Mutating a minibinder against a Cytophaga hutchinsonii DUF7793 protein

The target was a DUF7793 domain-containing protein from Cytophaga hutchinsonii, and the sequence used may represent just one domain of it.

Target sequence: MSKKYESECIKFYIEEGILYGIYLAPVLTLEVAQEVVKQRLLFAAGVTYPVLADIRNIKSVTSQARAFFAKPESNTFISAGALIVNNIFLETIGNIFIYLNKPSIPSRLFRNEQDAVKWLKTFL

Starting binder sequence: DDDDDDDEDEENKRSLKRLIREYRRQLRKYPRDSKDYKFIKKQLNKLIKALRRILDDDDDDDQ

Modelled complex:
């Protein structure tokens, strides 16, 4: 049985060596972003994982939240990051984020979970 | 009882307009011939196209 974490903002679990982060909050504010990173670090407990971030429930993302996720320390214990998106709004935010911030980890957008998992498994 | 579609369209329009405005502001920070400008402009054009598609559907409803 995989360990799990769930709050109003996010659910974490590990499956086949991949850390899944399922975003539950509809608005990704600075406060939500800070809580998500804090809880992921506690959940990972010093172990580095490829991460699947499912952001399909997000309706808006503040500029402060985007700036927070751009900090290198926000990627601590992540070997690769996959973002799951389902609309042009999220896709554009993610594409610009990756381009401008040049994350220290390999980062990609996916329109479906299966492709993301296949890609993330190459980092196991 | 199906007016939810109108509310989603207005929310989508508002969200797209806000994001377009934000990225136009960001775009001004880059030289127009830079790689960064071209990349952000390409993404911005995708948002503008999506907004235009929504606005064209509204205009067609005048018929």
């Amino acid at each position: 049985m995989s360990k799990k974490y769930e709050s109003e903002c996010i659910k974490f679990y590990i499956e086949e060596g991949i850390l899944y982060g399922i975003y539950l909050a509809p608005v990704l504010t600075l406060e939500v972003a800070q809580e998500v990173v804090k809880q992921r670090l506690l959940f990972a407990a010093g172990v580095t994982y490829p991460v699947l971030a499912d952001i399909r429930n997000i309706k808006s993302v503040t500029s402060q939240a985007r700036a927070f996720f751009a900090k290198p320390e926000s990627n601590t214990f992540i070997s690769a990051g996959a973002l799951i998106v389902n609309n042009i709004f999220l896709e554009t935010i993610g594409n610009i984020f990756i381009y401008l911030n040049k994350p220290s980890i390999p980062s990609r957008l996916f329109r479906n979970e299966q492709d993301a998992v296949k890609w993330l498994k190459t980092f196991l | 009882d199906d007016d939810d579609d109108d509310d989603e369209d207005e929310e989508n329009k508002r969200s797209l307009k806000r994001l377009i405005r934000e990225y136009r502001r960001q775009l001004r920070k880059y030289p127009r011939d830079s790689k960064d400008y071209k990349f952000i402009k390409k993404q911005l054009n995708k948002l503008i196209k999506a907004l235009r598609r929504i606005l064209d559907d509204d205009d067609d409803d005048d018929q």

The site centred on a helical, largely hydrophobic stretch of the target: Ile88, Phe89, Thr92, Ile93, Asn95, Ile96, Tyr99 and Leu100. Bordering it were Lys59, Ser60 and Asn87 in loops, and the helical Ser63 and Arg66. The 63-residue minibinder faced this surface with two helices. Each variant was compared with the parent sequence, meaning the best design up to that point. All structures and effects on binding described here came from calculation, not experiment.

1. Mutating binder tyrosine 23 to tryptophan and phenylalanine 39 to serine sent computed binding sharply down. In the parent, Tyr23 on the first helix lay against target Ile96, while Phe39 on the second covered target Asn95, Ile96 and Tyr99. The variant could not be placed reliably on the target. Serine probably left a hydrophobic gap, and tryptophan may have crowded its neighbours, but the two effects could not be separated.

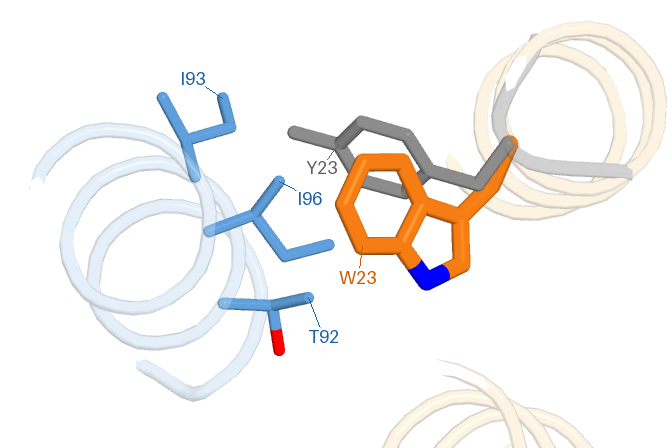
Tyrosine 23 to tryptophan, overlaid on the parent's pose near target Thr92, Ile93 and Ile96, with the old side chain gray, the new one orange and target residues blue. These views use one predicted model apiece and draw its polar contacts as dashes; the discussion ignores those that don't recur across predictions.

2. A variant changing serine 15 to alanine, glutamine 43 to phenylalanine, lysine 46 to arginine and leucine 47 to glutamate ranked far lower. Binder Ser15 had touched target Phe89, Gln43 had hydrogen-bonded to Asn95, Lys46 had rested on Ile88, and Leu47 on Thr92. No dependable complex emerged. Losing the hydrogen bond and bringing a charge to a hydrophobic surface were both plausible causes.

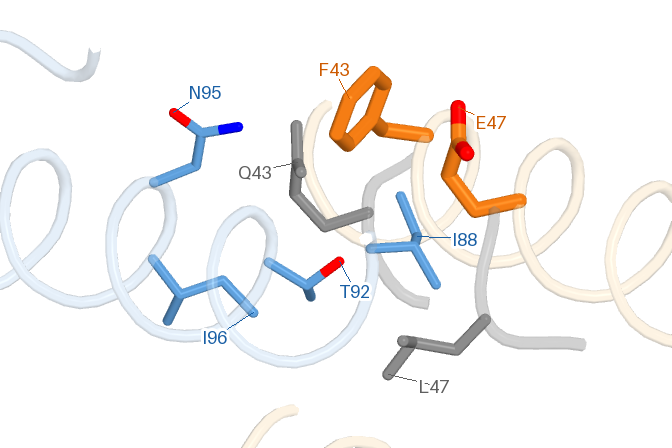
Glutamine 43 to phenylalanine and leucine 47 to glutamate, overlaid on the parent's pose with target Ile88, Thr92, Asn95 and Ile96.

3. With leucine 16 to methionine, computed binding went up. Leu16, on the binder's first helix, had made no consistent contact, whereas methionine grazed target Ile88 and Phe89. Binder Ala50 also gained contact with Ile88, and Leu47 left Thr92. The longer, more flexible side chain may have helped the helices settle around this hydrophobic patch. This variant became the parent sequence.

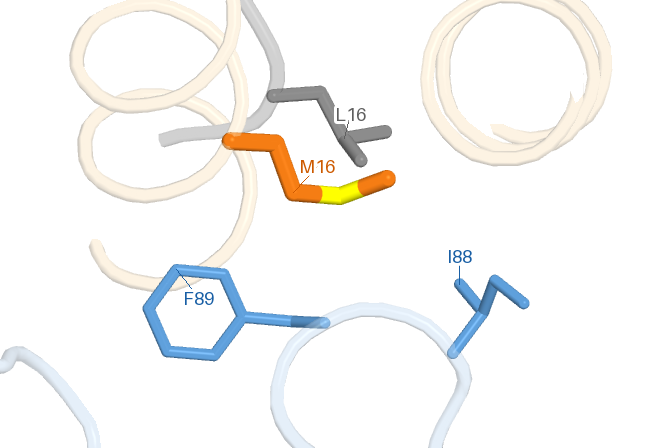
Leucine 16 to methionine beside target Ile88 and Phe89.

4. Tyrosine 23 to methionine, combined with leucine 47 to tryptophan, ranked much lower. In the new parent, binder Tyr23 lay on target Thr92 and Ile96, and Leu47 on Ile88 and Phe89. The variant's position on the target was uncertain. Both replacements were hydrophobic, so shape was the likelier problem: one removed a flat ring, and the other added considerable bulk.

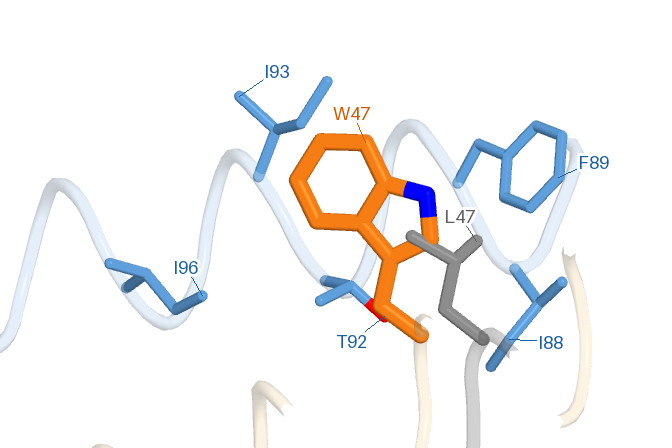
Leucine 47 to tryptophan among target Ile88, Phe89, Thr92, Ile93 and Ile96.

5. Computed binding went down with leucine 47 to phenylalanine alone. The ring kept leucine's contacts with target Ile88 and Phe89 and added Thr92. However, binder Ser15 lost both its hydrogen bond to the backbone of target Lys59 and its contact with Phe89, and binder Tyr23 left Thr92. The larger residue apparently gained local contact by displacing the other helix.

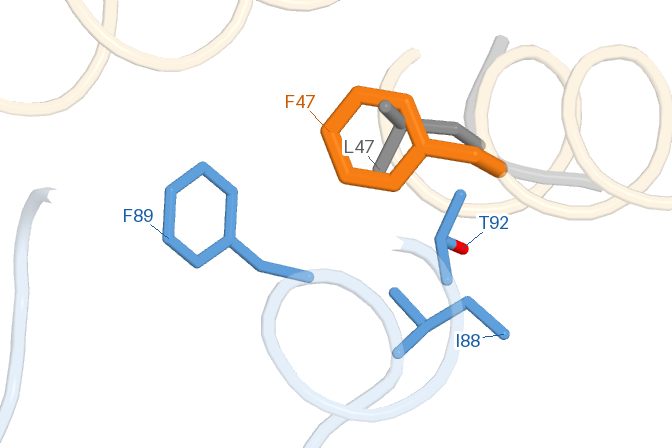
Leucine 47 to phenylalanine with target Ile88, Phe89 and Thr92.

6. The pairing of glutamate 11 to aspartate and lysine 46 to phenylalanine ranked far lower. Binder Glu11 had rested against target Lys59, and Lys46 had only brushed Ile88. No trustworthy arrangement was found for the variant. Aspartate keeps the charge with less reach, and phenylalanine replaces a flexible charged group with a rigid ring, but such peripheral contacts did not readily explain so large a drop.

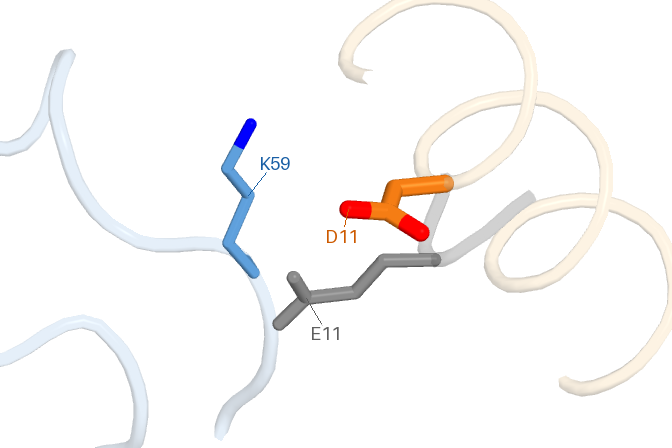
Glutamate 11 to aspartate near target Lys59.

7. Changing aspartate 36 to glycine and isoleucine 40 to tryptophan drove computed binding steeply down. On the binder's second helix, Asp36 had touched and hydrogen-bonded to target Tyr99, while Ile40 had met Leu100. The modelled complex became unreliable. Glycine tends to destabilize helices, and tryptophan may have been too large for isoleucine's space.

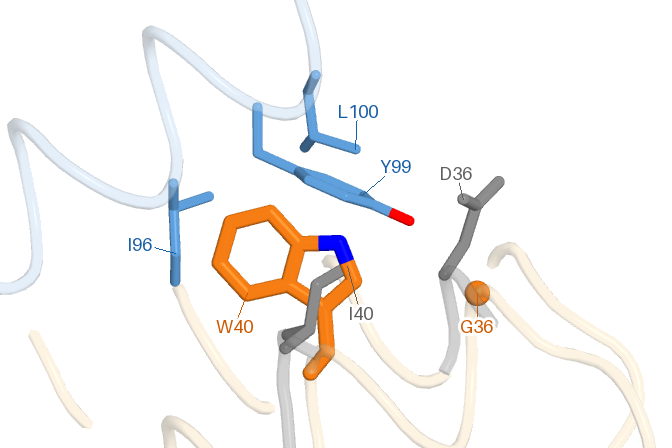
Isoleucine 40 to tryptophan and aspartate 36 to glycine, overlaid on the parent's pose by target Ile96, Tyr99 and Leu100.

8. Phenylalanine 39 to valine together with isoleucine 40 to valine ranked far below the parent. These binder neighbours had jointly covered target Asn95, Ile96, Tyr99 and Leu100, and the variant had no well-defined placement. Valine is hydrophobic but short, so the pair probably could no longer fill this part of the interface.

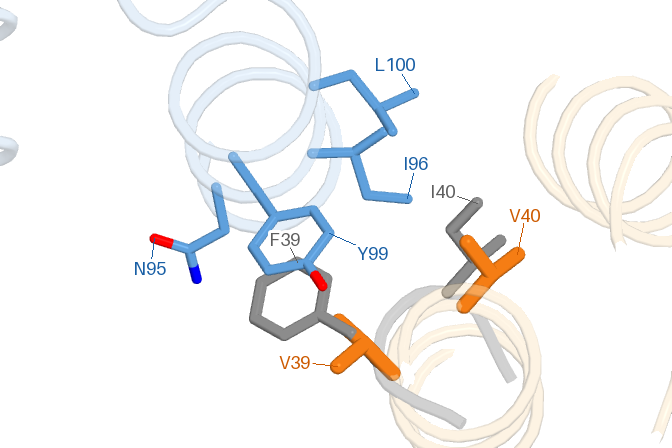
Phenylalanine 39 to valine and isoleucine 40 to valine, overlaid on the parent's pose with target Asn95, Ile96, Tyr99 and Leu100.

9. Glutamine 43 to asparagine with alanine 50 to glutamate ranked higher. Binder Asn43 kept the hydrogen bond to target Asn95 and the contact with Ile96, though it no longer lay against Asn95. Glu50 touched target Ile88, as alanine had. Elsewhere, binder Ser15 gained target Ser60, Leu47 traded Ile88 for Thr92, and Glu8 lost a salt bridge to Lys59. The shorter amide may have allowed a closer fit, although neither mutation was tested alone. Both were carried forward.

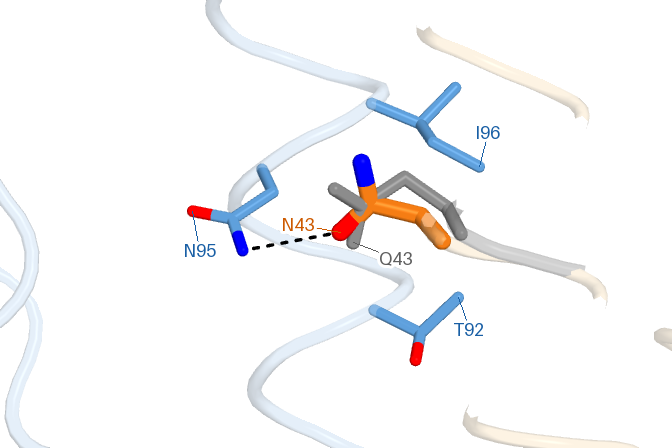
Glutamine 43 to asparagine beside target Thr92, Asn95 and Ile96.

10. When lysine 35 to phenylalanine accompanied lysine 46 to leucine, computed binding went far down. These binder lysines had made only glancing contact with target Tyr99 and Ile88, respectively, yet the variant could not be docked convincingly. The contacts offered little explanation. Both positions lay at the interface's edge, where charged side chains may have suited the exposure to water.

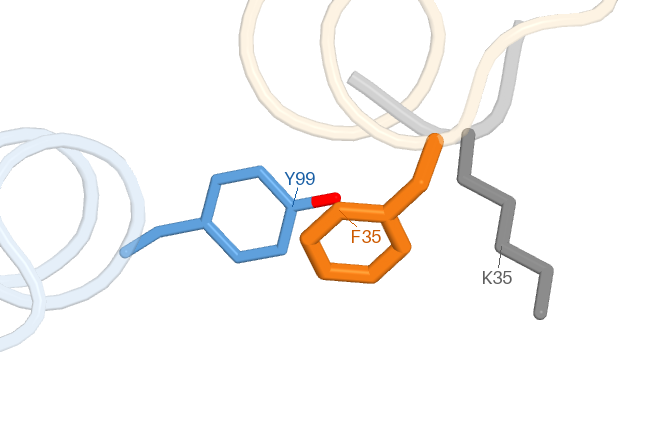
Lysine 35 to phenylalanine, overlaid on the parent's pose near target Tyr99.

11. The single mutation leucine 47 to asparagine ranked much lower. Binder Leu47 had been seated on target Phe89 and Thr92, and with asparagine no reliable complex was predicted. The two side chains are similar in size, which pointed to polarity: an amide is costly to bury without hydrogen-bond partners. Together with variant 5, this suggested that the position needed both hydrophobicity and moderate size.

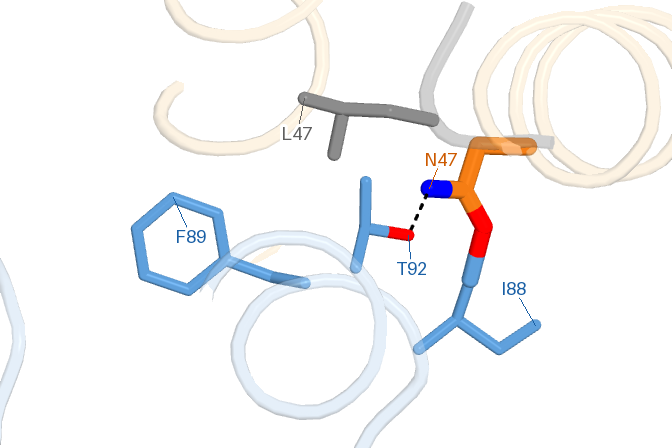
Leucine 47 to asparagine with target Ile88, Phe89 and Thr92.

12. Aspartate 1 to serine, asparagine 12 to tyrosine, serine 15 to asparagine and aspartate 57 to isoleucine together sent computed binding up. Binder Tyr12 reached target Phe89, where Asn12 had made no lasting contact. Asn15 retained the hydrogen bond to the target Lys59 backbone and the Phe89 contact, but not the one with Ser60. Positions 1 and 57 stayed clear of the target. Binder Lys35 also gained a backbone hydrogen bond to target Tyr99, and Leu47 regained Ile88. The new aromatic contact was a plausible contributor, but it was not isolated. All four mutations entered the parent sequence.

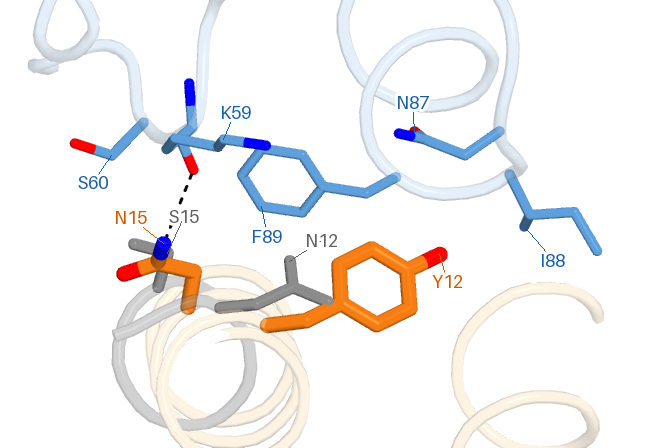
Serine 15 to asparagine and asparagine 12 to tyrosine near target Lys59, Ser60, Asn87, Ile88 and Phe89.

13. Aspartate 36 to lysine left computed binding essentially unchanged. Binder Lys36 lost aspartate's hydrogen bonds to target Tyr99, and neighbouring Lys35 lost its backbone bond too, but the new side chain lay along both Tyr99 and Leu100. Its long hydrocarbon stem may have compensated. Asp36 was retained, though its hydrogen bonds appeared replaceable.

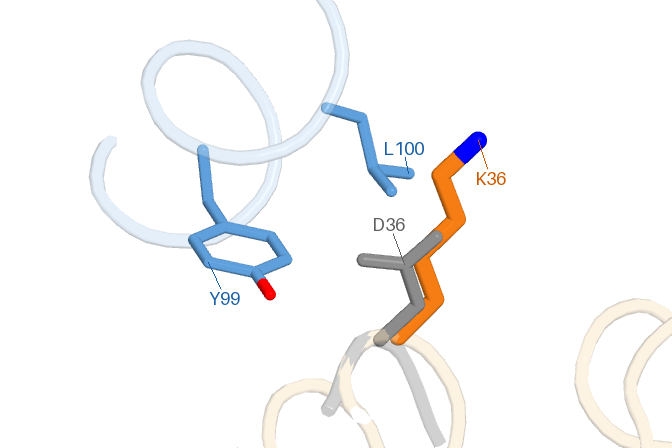
Aspartate 36 to lysine against target Tyr99 and Leu100.

14. Tyrosine 12 to arginine, methionine 16 to leucine, glutamate 22 to isoleucine and glutamate 50 to alanine gave a variant that ranked far lower. Binder Tyr12 and Met16 had both pressed on target Phe89, Glu22 had formed a salt bridge with Arg66, and Glu50 had touched Ile88. The variant's binding mode was unresolved. Isoleucine cannot form that salt bridge, and the cover over Phe89 was probably disturbed, but no single mutation could be blamed.

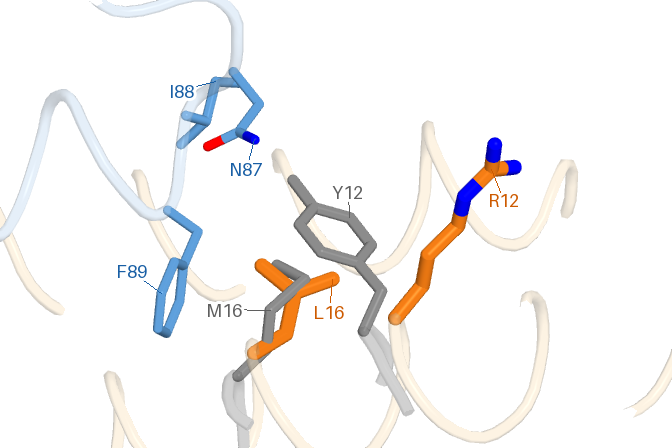
Tyrosine 12 to arginine and methionine 16 to leucine, overlaid on the parent's pose near target Asn87, Ile88 and Phe89.

15. Computed binding went sharply down after leucine 27 to alanine and phenylalanine 39 to isoleucine. Binder Ile39 touched only target Tyr99, giving up Asn95 and Ile96. Binder Met16 also left target Phe89, and Lys35 and Asp36 lost their backbone hydrogen bonds to Tyr99. Position 27 made no steady target contact in either form, though it may have supported the binder's fold. As in variants 1 and 8, the drop was consistent with a need for the broad ring at 39.

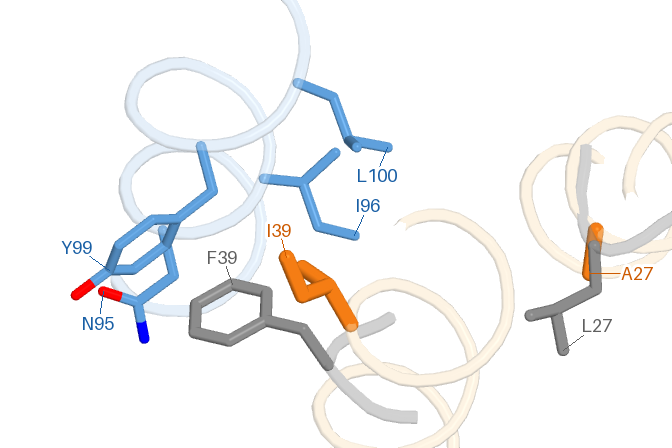
Phenylalanine 39 to isoleucine and leucine 27 to alanine, with target Asn95, Ile96, Tyr99 and Leu100.

16. Aspartate 6 to lysine ranked about level with the parent. Neither side chain, early in the binder's first helix, engaged the target consistently, which probably explained why reversing the charge mattered so little. The mutation was not kept.

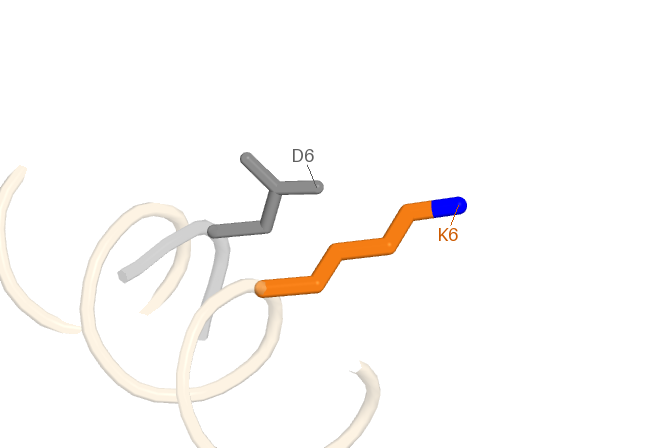
Aspartate 6 to lysine, with no target residue close enough to be drawn.

The best design was variant 12, which also carried the mutations from variants 3 and 9. It ranked far higher than the starting binder, and its interface was predicted with confidence.

Final binder sequence: SDDDDDDEDEEYKRNMKRLIREYRRQLRKYPRDSKDYKFIKKNLNKLIKELRRILDIDDDDDQ

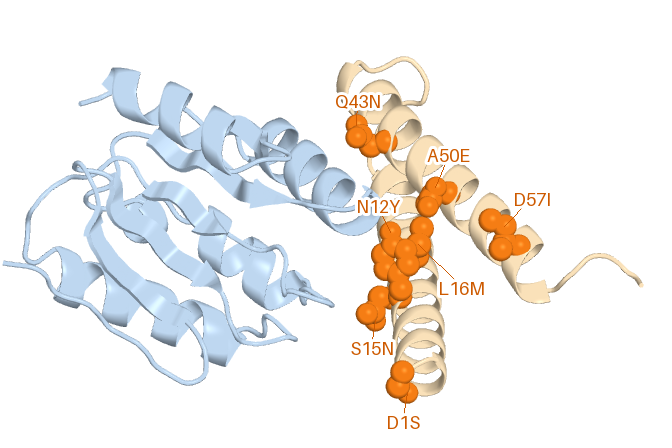
The final complex, with the target pale blue, the binder pale orange and side chains that differ from the start as orange spheres.

Overall, the predictions favored a closely fitted hydrophobic core. Around target Phe89, that meant binder Tyr12, Met16 and Leu19, with Leu47 spanning Ile88, Phe89 and Thr92. Further along, they favored aromatic rings at binder 23 and 39 on target Ile96, and a medium-sized aliphatic residue at 40 on Leu100, although these three positions were only changed alongside others. The best design also used small polar residues at 15 and 43 to hydrogen-bond to the target's Lys59 backbone and Asn95, and an acid at 22 to pair with Arg66. Position 36 accepted either aspartate or lysine beside target Tyr99. The clearest things to avoid were polar or oversized residues at 47 and, less certainly, smaller residues at 39 or hydrophobic replacements for the edge lysines at 35 and 46.